# A minibinder against a bacterial DUF4440 domain-containing protein

The target was a bacterial DUF4440 domain-containing protein.

Target sequence: MSKNFNTFFTLCLISLFIISCETNTTFDIERARSDIDKQNKKYMEFYNGGDAFGVASLHTDDAIVMPPNIDLIKGKTAIEKVISDEISAGATDLVFTTLDMYGSEDYVTEVGRYSLNVKDNGEIIMNDSGKYVVLWKHISKNNWLMKADIWNSDLPIKK

Starting binder sequence: VVLDPEDMFERFMKRMRKLMKMLEDGGKDDKDDRKKIMKLMMKEMKKFKLLMPLYKQIQGRIR

Computed backbone of the complex, before any changes:
Amino acid sequence: MSKNFNTFFTLCLISLFIISCETNTTFDIERARSDIDKQNKKYMEFYNGGDAFGVASLHTDDAIVMPPNIDLIKGKTAIEKVISDEISAGATDLVFTTLDMYGSEDYVTEVGRYSLNVKDNGEIIMNDSGKYVVLWKHISKNNWLMKADIWNSDLPIKK
Amino acid sequence: VVLDPEDMFERFMKRMRKLMKMLEDGGKDDKDDRKKIMKLMMKEMKKFKLLMPLYKQIQGRIR
């Protein structure tokens, strides 16, 4: 009786220890992916709805965005102004397609593709598509904000 | 589709000429209609001004 009890009790303790260690050390990238996908949906909804403040709210206070062919833009207020100017110029129909995500509990890197149109009185006068890298910062439970964003166009540069 | 800056300018100028003609043709409701037309003209100018930096982002230069 005592020998079988000690063996059973020992196996139960080892099982609890193994489960606890695995749970404590494993980052759930799929949960982070789901939460970041929701933020990307909000981004597209805000941008396409003309809400530059909403777009900027998805960034950290110290975020940096790096558009092609111009200087980087630092800070939520400056980012809001750039987004507002793009929307006022006619930018719309923004779509993100995530290709991959990897990282840790604190930071996730997202690689993806984008497309958008620039419209003038309902007519498309430019369309653009390209690829991006975003550094997401984990703020709390389900809340991720953009800390850095760089992108460039796939369109050929005219000579 | 990417229109050249010259084509964008021609579109802008065509609309501006139309708005200027509407402004000159006003009647008794001139003050309210003129204010509305001038707001549209300022909106078109702002849009064209903001379009050039966006073209530069996409194409890498402005002609």
């Amino acid at each position: 009786m005592s020998k079988n009890f000690n063996t059973f009790f020992t196996l139960c303790l080892i099982s609890l220890f193994i489960i606890s260690c695995e749970t404590n050390t494993t980052f759930d990238i799929e949960r982070a992916r789901s939460d970041i996908d929701k933020q990307n949906k909000k981004y597209m909804e805000f941008y396409n709805g003309g809400d530059a403040f909403g777009v900027a709210s998805l960034h950290t206070d110290d975020a940096i965005v790096m558009p092609p062919n111009i200087d980087l833009i630092k800070g939520k207020t400056a980012i809001e102004k750039v987004i507002s100017d793009e929307i006022s110029a006619g930018a719309t129909d923004l779509v993100f397609t995530t290709l991959d995500m990897y990282g840790s509990e604190d930071y996730v890197t997202e690689v993806g593709r984008y497309s958008l149109n620039v419209k003038d009185n309902g007519e498309i006068i430019m369309n653009d598509s390209g690829k991006y890298v975003v550094l997401w910062k984990h703020i709390s439970k389900n809340n991720w904000l953009m800390k850095a964003d760089i992108w460039n166009s796939d369109l050929p540069i005219k000579k | 589709v990417v229109l050249d800056p010259e084509d964008m300018f021609e579109r802008f100028m065509k609309r501006m000429r139309k708005l200027m003609k509407m402004l000159e043709d006003g009647g008794k409701d001139d003050k309210d209609d003129r204010k509305k037309i001038m707001k549209l003209m300022m909106k078109e100018m702002k849009k064209f001004k903001l379009l050039m930096p966006l073209y530069k982002q996409i194409q890498g230069r402005i002609r």

Every structure and binding effect described here came from computation, and none was measured.

## The helices facing target D120 and A89

The first mutant combined R15H, K47E, L54F and R61Q. Binder R15 and K47 both formed salt bridges with target D120, L54 rested against target V118 and M126, and R61 lay against target K159. As a set, the swaps were predicted to be strongly affinity-reducing, and no reliable bound arrangement emerged. Trading positive charges near D120 for a histidine and an acid was a plausible cause, though no swap was tested alone.

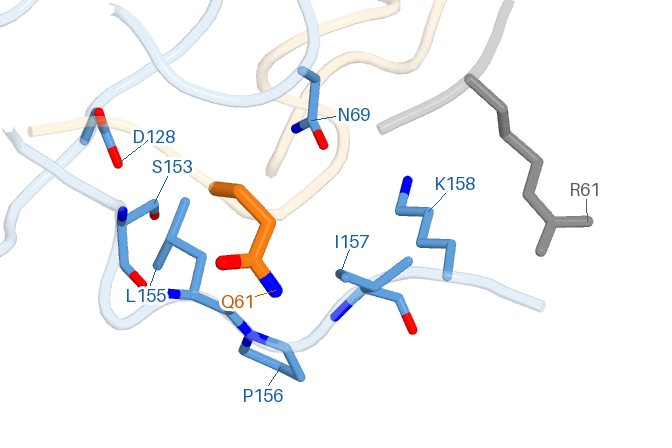
R61Q overlaid on the earlier pose, with the old side chain gray, the new one orange and target residues, including N69, P156 and K158, blue. Each close-up shows one of several predicted models, with close polar atoms joined by dashes; the text counts only contacts that most of the models share.

Next came R11E, E44A, L50E and L54R. Binder R11 formed salt bridges with target D120 and E123, while E44 sat near the like charge of D120. L50 touched target D85 and A89, and L54 touched V118 and M126. Predicted affinity fell steeply, leaving the binder without a trustworthy placement. Any relief from removing E44 was probably outweighed by new acids facing target acids and an arginine in a greasy spot.

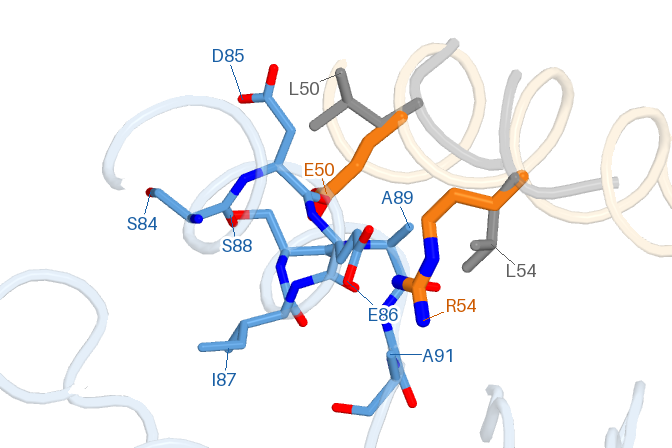
L54R and L50E overlaid on the earlier pose, near target D85, E86, S88 and A89.

Now consider L50F alone, replacing the second-helix leucine that lay against target D85 and A89. Relative to the running best, still the starting design, modelled affinity was far lower. The complex became too uncertain to read contacts from, but this time we could blame a single swap. A rigid aromatic ring may simply have been too bulky against that target helix.

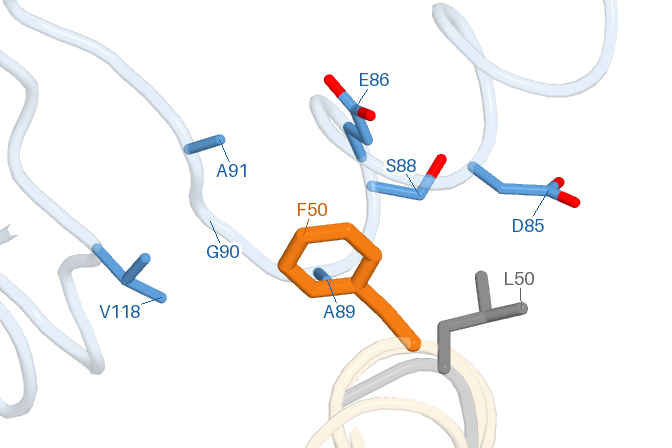
L50F overlaid on the earlier pose, beside target D85, S88 and A89.

## The target strand around I125 and the binder's ends

The following mutant carried V1N, E44M, L51M and R61H. The backbone of binder V1 hydrogen-bonded to target N127, E44 was near target D120, L51 touched target I125, and R61 touched target K159. The combination was computed to be affinity-reducing. M51 kept the I125 contact, but N1 only brushed I125, H61 only grazed target I157, and M44 found no lasting partner. Loosening at both ends of the binder may have contributed.

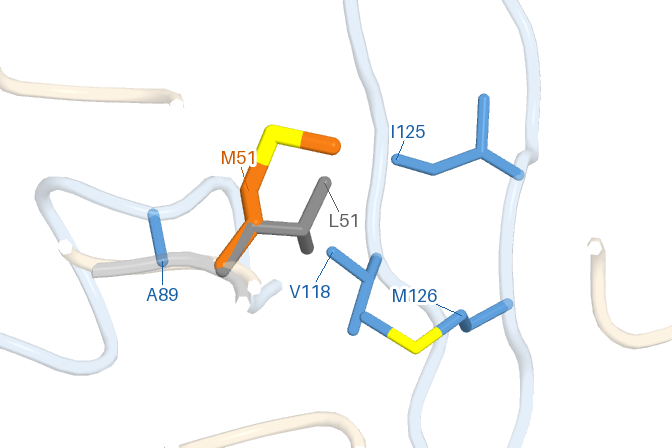
L51M among target A89, V118, I125 and M126.

Then came R11Y, on the first helix, where the arginine paired with target D120 and E123 and leaned on I125. Predicted affinity for this variant went down. The tyrosine still touched I125 and hydrogen-bonded to D120, but the salt bridges were gone. Binder L54 gained contact with target E86, while V1 and V2 lost their hold on target N127 and M126. This acidic patch apparently wanted a positive charge more than a neutral hydrogen-bond donor.

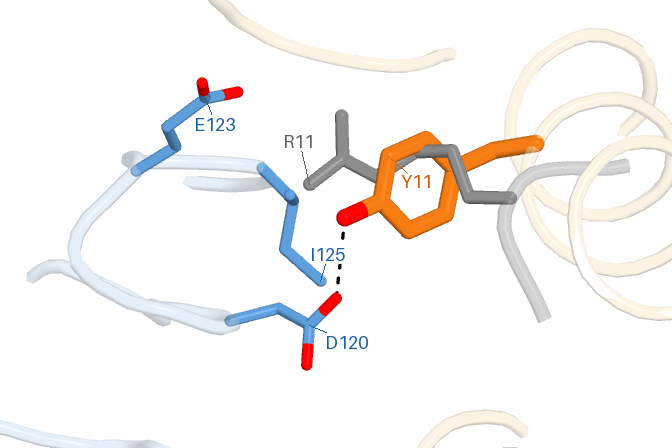
R11Y with target D120, E123 and I125.

Take R63Y, at the binder's C-terminus, where the arginine had no persistent target contact. Modelled affinity was neither clearly raised nor lowered. The tyrosine hydrogen-bonded to the backbone of target K159, but a bond between two chain ends, both probably mobile, may have been worth little. The starting design remained the running best.

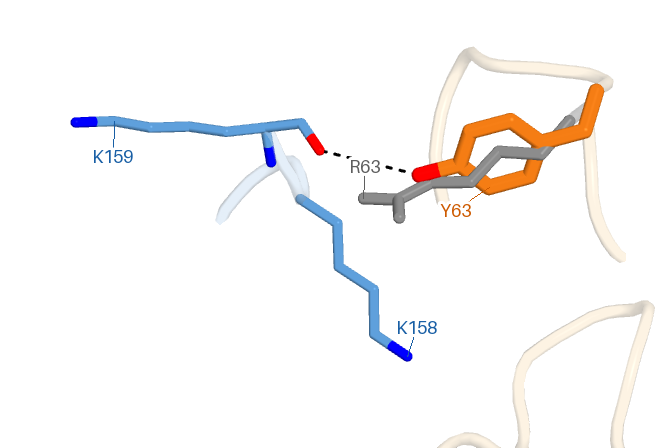
R63Y near target K158 and K159.

## The second helix and the target's loops

Another mutant brought together R15G, L51H, Y55F and Q57R. Binder R15 paired with target D120, and L51 and Y55 rested on target I125 and M126, respectively. Q57 touched target P67 and I70, with its backbone hydrogen-bonded to N69. The prediction marked this set as heavily affinity-reducing, with no dependable docking. The glycine removed a charge and could have destabilized the first helix, while histidine brought polarity to a hydrophobic contact, but their shares could not be separated.

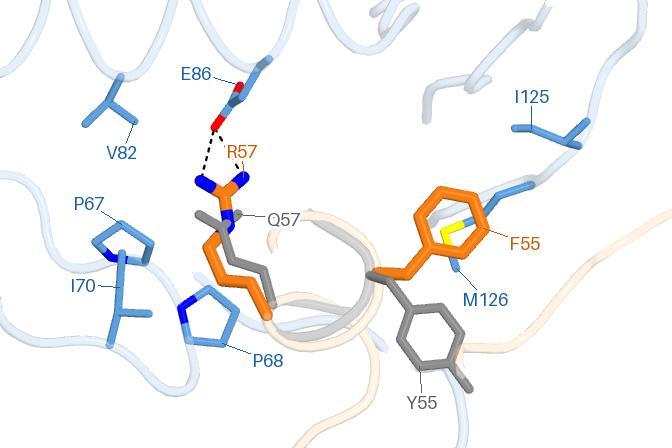
Q57R and Y55F near target P67, P68, I70 and M126.

The single swap Q59K changed the end of the second helix, where the glutamine lay against target K158 and hydrogen-bonded to its backbone. Predicted affinity went up, and this mutant became the running best. K59 hydrogen-bonded to the backbone of target P156, and its own backbone paired with that of K158. Because a lysine beside a lysine offered no charge attraction, the gain more likely came from a better fit to the main chain of the target's tail.

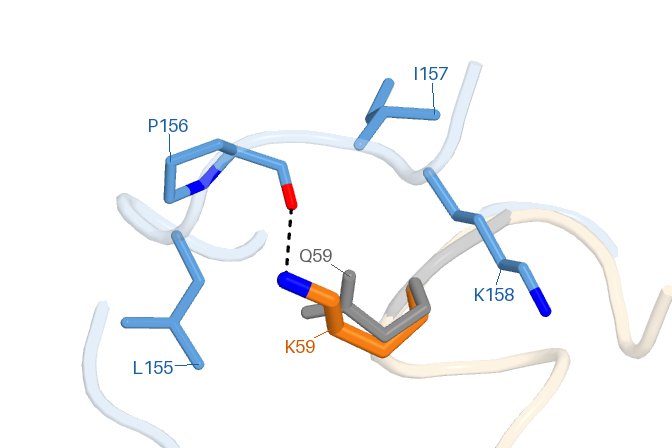
Q59K beside target L155, P156, I157 and K158.

On that background, consider K47R, L50F, Q57H and I62V. Binder K47 touched target A89 and paired with D120, and L50 touched D85 and A89. Q57 met the target loop from P67 to N69, and the backbone of I62 bonded to target K158. Computed affinity dropped far below the running best, and the binding geometry was left unresolved. L50F had done similar damage alone, so we learned little about its companions.

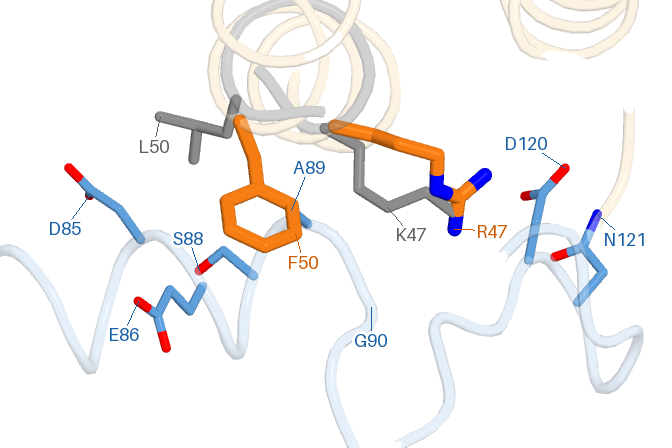
K47R and L50F overlaid on the earlier pose, near target D85, A89 and D120.

Next were V2K, L54W, Q57E and G60F. Binder V2 touched target M126, L54 touched target V118, Q57 lay along target P67 to N69, and G60 just grazed N69. These swaps were predicted to be severely affinity-reducing, and no convincing complex formed in the model. Large rings in place of leucine and glycine could have crowded the interface, although the new charges were suspects too.

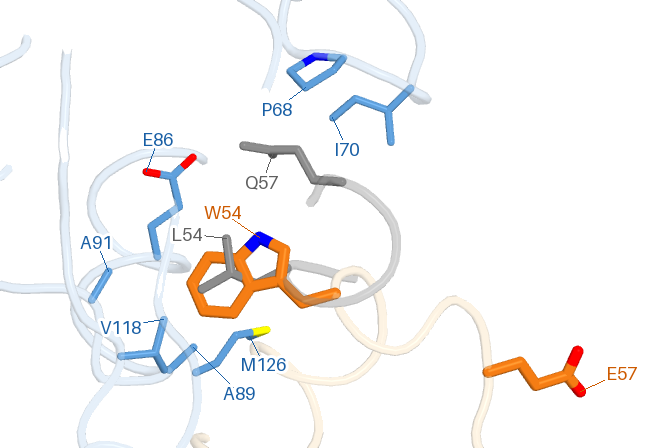
L54W and Q57E overlaid on the earlier pose, near target P68, I70, V118 and M126.

## Around target M126 and the neighboring helix

The next mutant held V1K, K46R, L51F and R63H. In the running best, binder V1 only skimmed target I124 to N127, K46 skimmed target S88, and R63 skimmed target K158 and K159. L51 sat firmly on target I125. Predicted affinity went down sharply, with no credible bound position. Since the other residues made such light contact, the ring at position 51 was the natural suspect, though an unproven one.

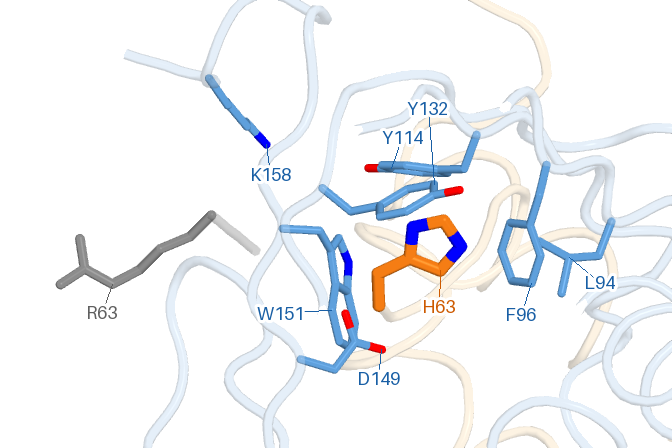
R63H overlaid on the earlier pose, with target residues including Y132, W151 and K158.

Now take V2Q, L50N, K59F and R61Q. Binder V2 touched target M126, and L50 touched target D85 and A89. K59 bonded to the backbone of target P156 and K158, and R61 lay against K158 and K159. Modelled affinity was raised, making this the new running best.

Q2 kept the M126 contact and added hydrogen bonds to target N127, including its backbone. N50 still touched D85 and A89 and also bonded to target S88, suggesting that a compact amide suited this partly polar surface. F59 retained the backbone pairing with K158 while its ring settled against target M126, L155 and K158. Q61 only brushed K158, and binder L54 regained contact with M126. Added hydrogen bonds and hydrophobic burial could both have helped, but the credit belonged to the group.

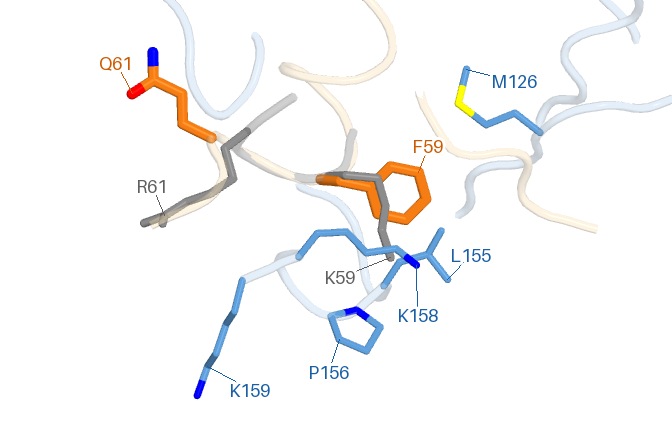
K59F and R61Q with target M126, L155, P156, K158 and K159.

Onto that design went D7Q, M8I, L51V and P53K. Binder D7 and P53 had no stable target contacts, M8 touched target M126, and L51 touched target A89 and I125. The set came out as affinity-enhancing in the prediction and was carried forward.

I8 and V51 preserved those hydrophobic contacts, Q7 stayed unengaged, and K53 formed a salt bridge with target D85. Elsewhere, binder V1 bonded to target N127, R11 bonded to the backbone of target D120, and Q57 reached target I70. Binder E44 no longer sat close to D120, while K47 lost A89 and L54 lost M126. The new charge pair and the removal of a proline from the helix were both plausible contributors, though neither was isolated.

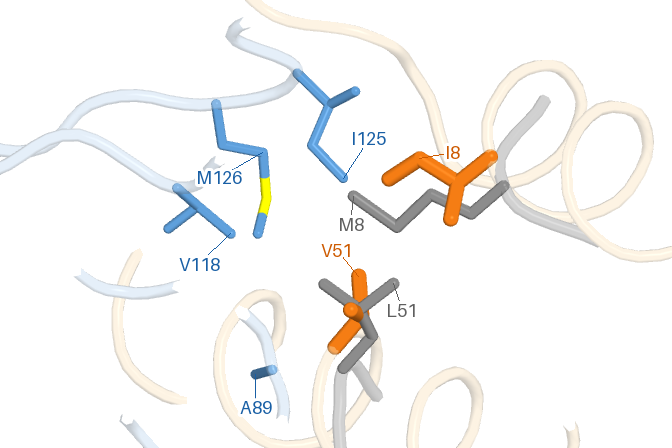
L51V and M8I near target A89, V118, I125 and M126.

We then came to Q2Y, N50Y, F59E and G60Q. Binder Q2 hydrogen-bonded to target N127, and N50 to target S88. F59 lay against target L155 and K158, and G60 lightly touched target N69 and I157. Predicted affinity fell a long way, and the binder could not be placed with confidence. The mutant gave up both amides and the ring at 59, and the tyrosine at 50 may have repeated phenylalanine's crowding.

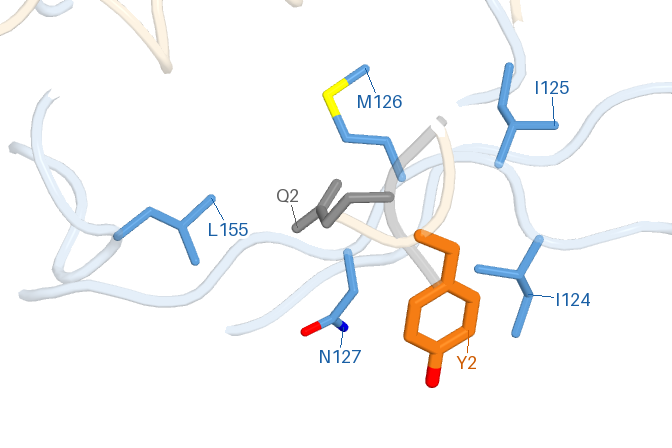
Q2Y near target I124, I125, M126, N127 and L155.

## Along the second helix

Consider L54V, where the binder's leucine by now made only glancing contact with target E86, A89, A91 and V118. Relative to the running best, expected affinity was about unchanged, and the swap was not kept. The valine touched target E86 and M126, and binder K56 gained contact with target I70. Those additions brought no clear benefit, but the site seemed to tolerate a smaller aliphatic residue.

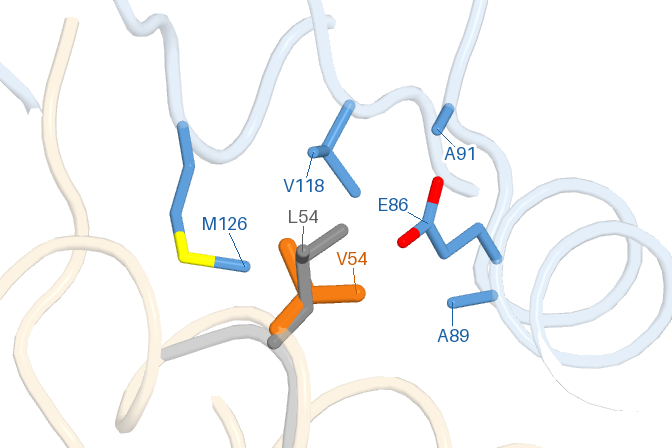
L54V among target E86, A89, A91, V118 and M126.

R34P replaced a second-helix arginine that had no sustained contact with the target. It was computed to be roughly affinity-neutral and was also left behind. The proline made no steady contact either. Proline often disrupts helices, but this site, away from the interface, apparently tolerated it in the model.

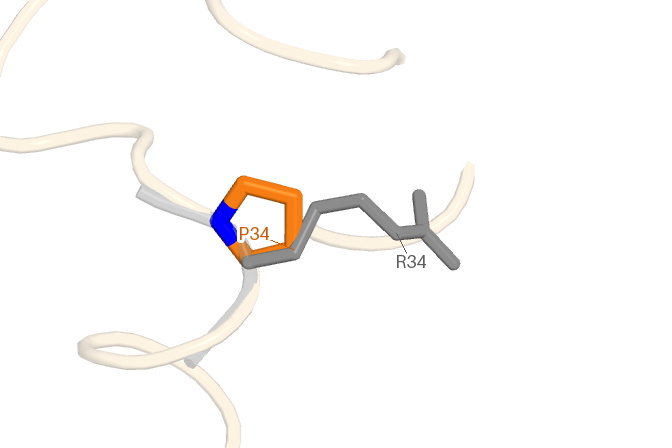
R34P, with no target residue near enough to be drawn.

## What the predictions favored

The overall best design carried V2Q, D7Q, M8I, L50N, L51V, P53K, Q59F and R61Q. Its interface was confidently modelled, and its predicted binding was far better than that of the start.

Final binder sequence: VQLDPEQIFERFMKRMRKLMKMLEDGGKDDKDDRKKIMKLMMKEMKKFKNVMKLYKQIFGQIR

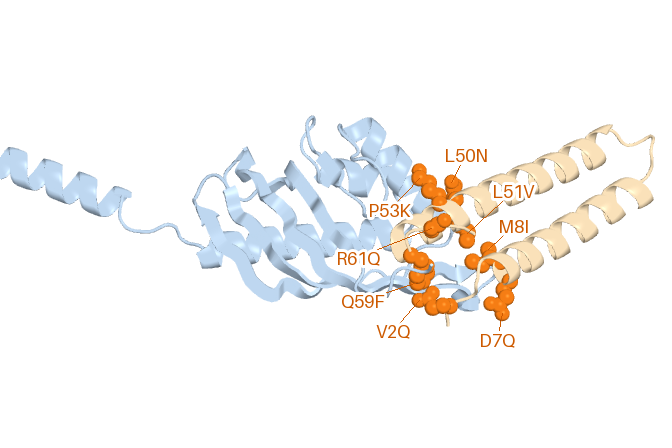
The whole final complex, with the target pale blue, the binder pale orange and side chains that differ from the start as orange spheres.

The predictions favored hydrophobic cover for target I125 and M126, supplied by binder L3, I8, V51 and Y55. Beside it, the binder's N-terminus hydrogen-bonded to the same strand, through the backbones of V1 and L3 and the glutamine at position 2. Positive side chains suited the target's acids, with binder R11 facing D120 and E123, R15 facing D120, and K53 facing D85. A compact asparagine at 50 fitted beside target S88, binder Q57 and I58 met target I70 and D128, and phenylalanine at 59 covered target L155 while pairing its backbone with K158.

The clearest things to avoid, each tested alone, were a bulky phenylalanine at binder position 50 and trading the charge at 11 for tyrosine. More tentatively, because the evidence came from combined swaps, the predictions argued against acids facing target D120 or D85, and against rings at binder positions 51 and 54, where modest aliphatic side chains fitted well.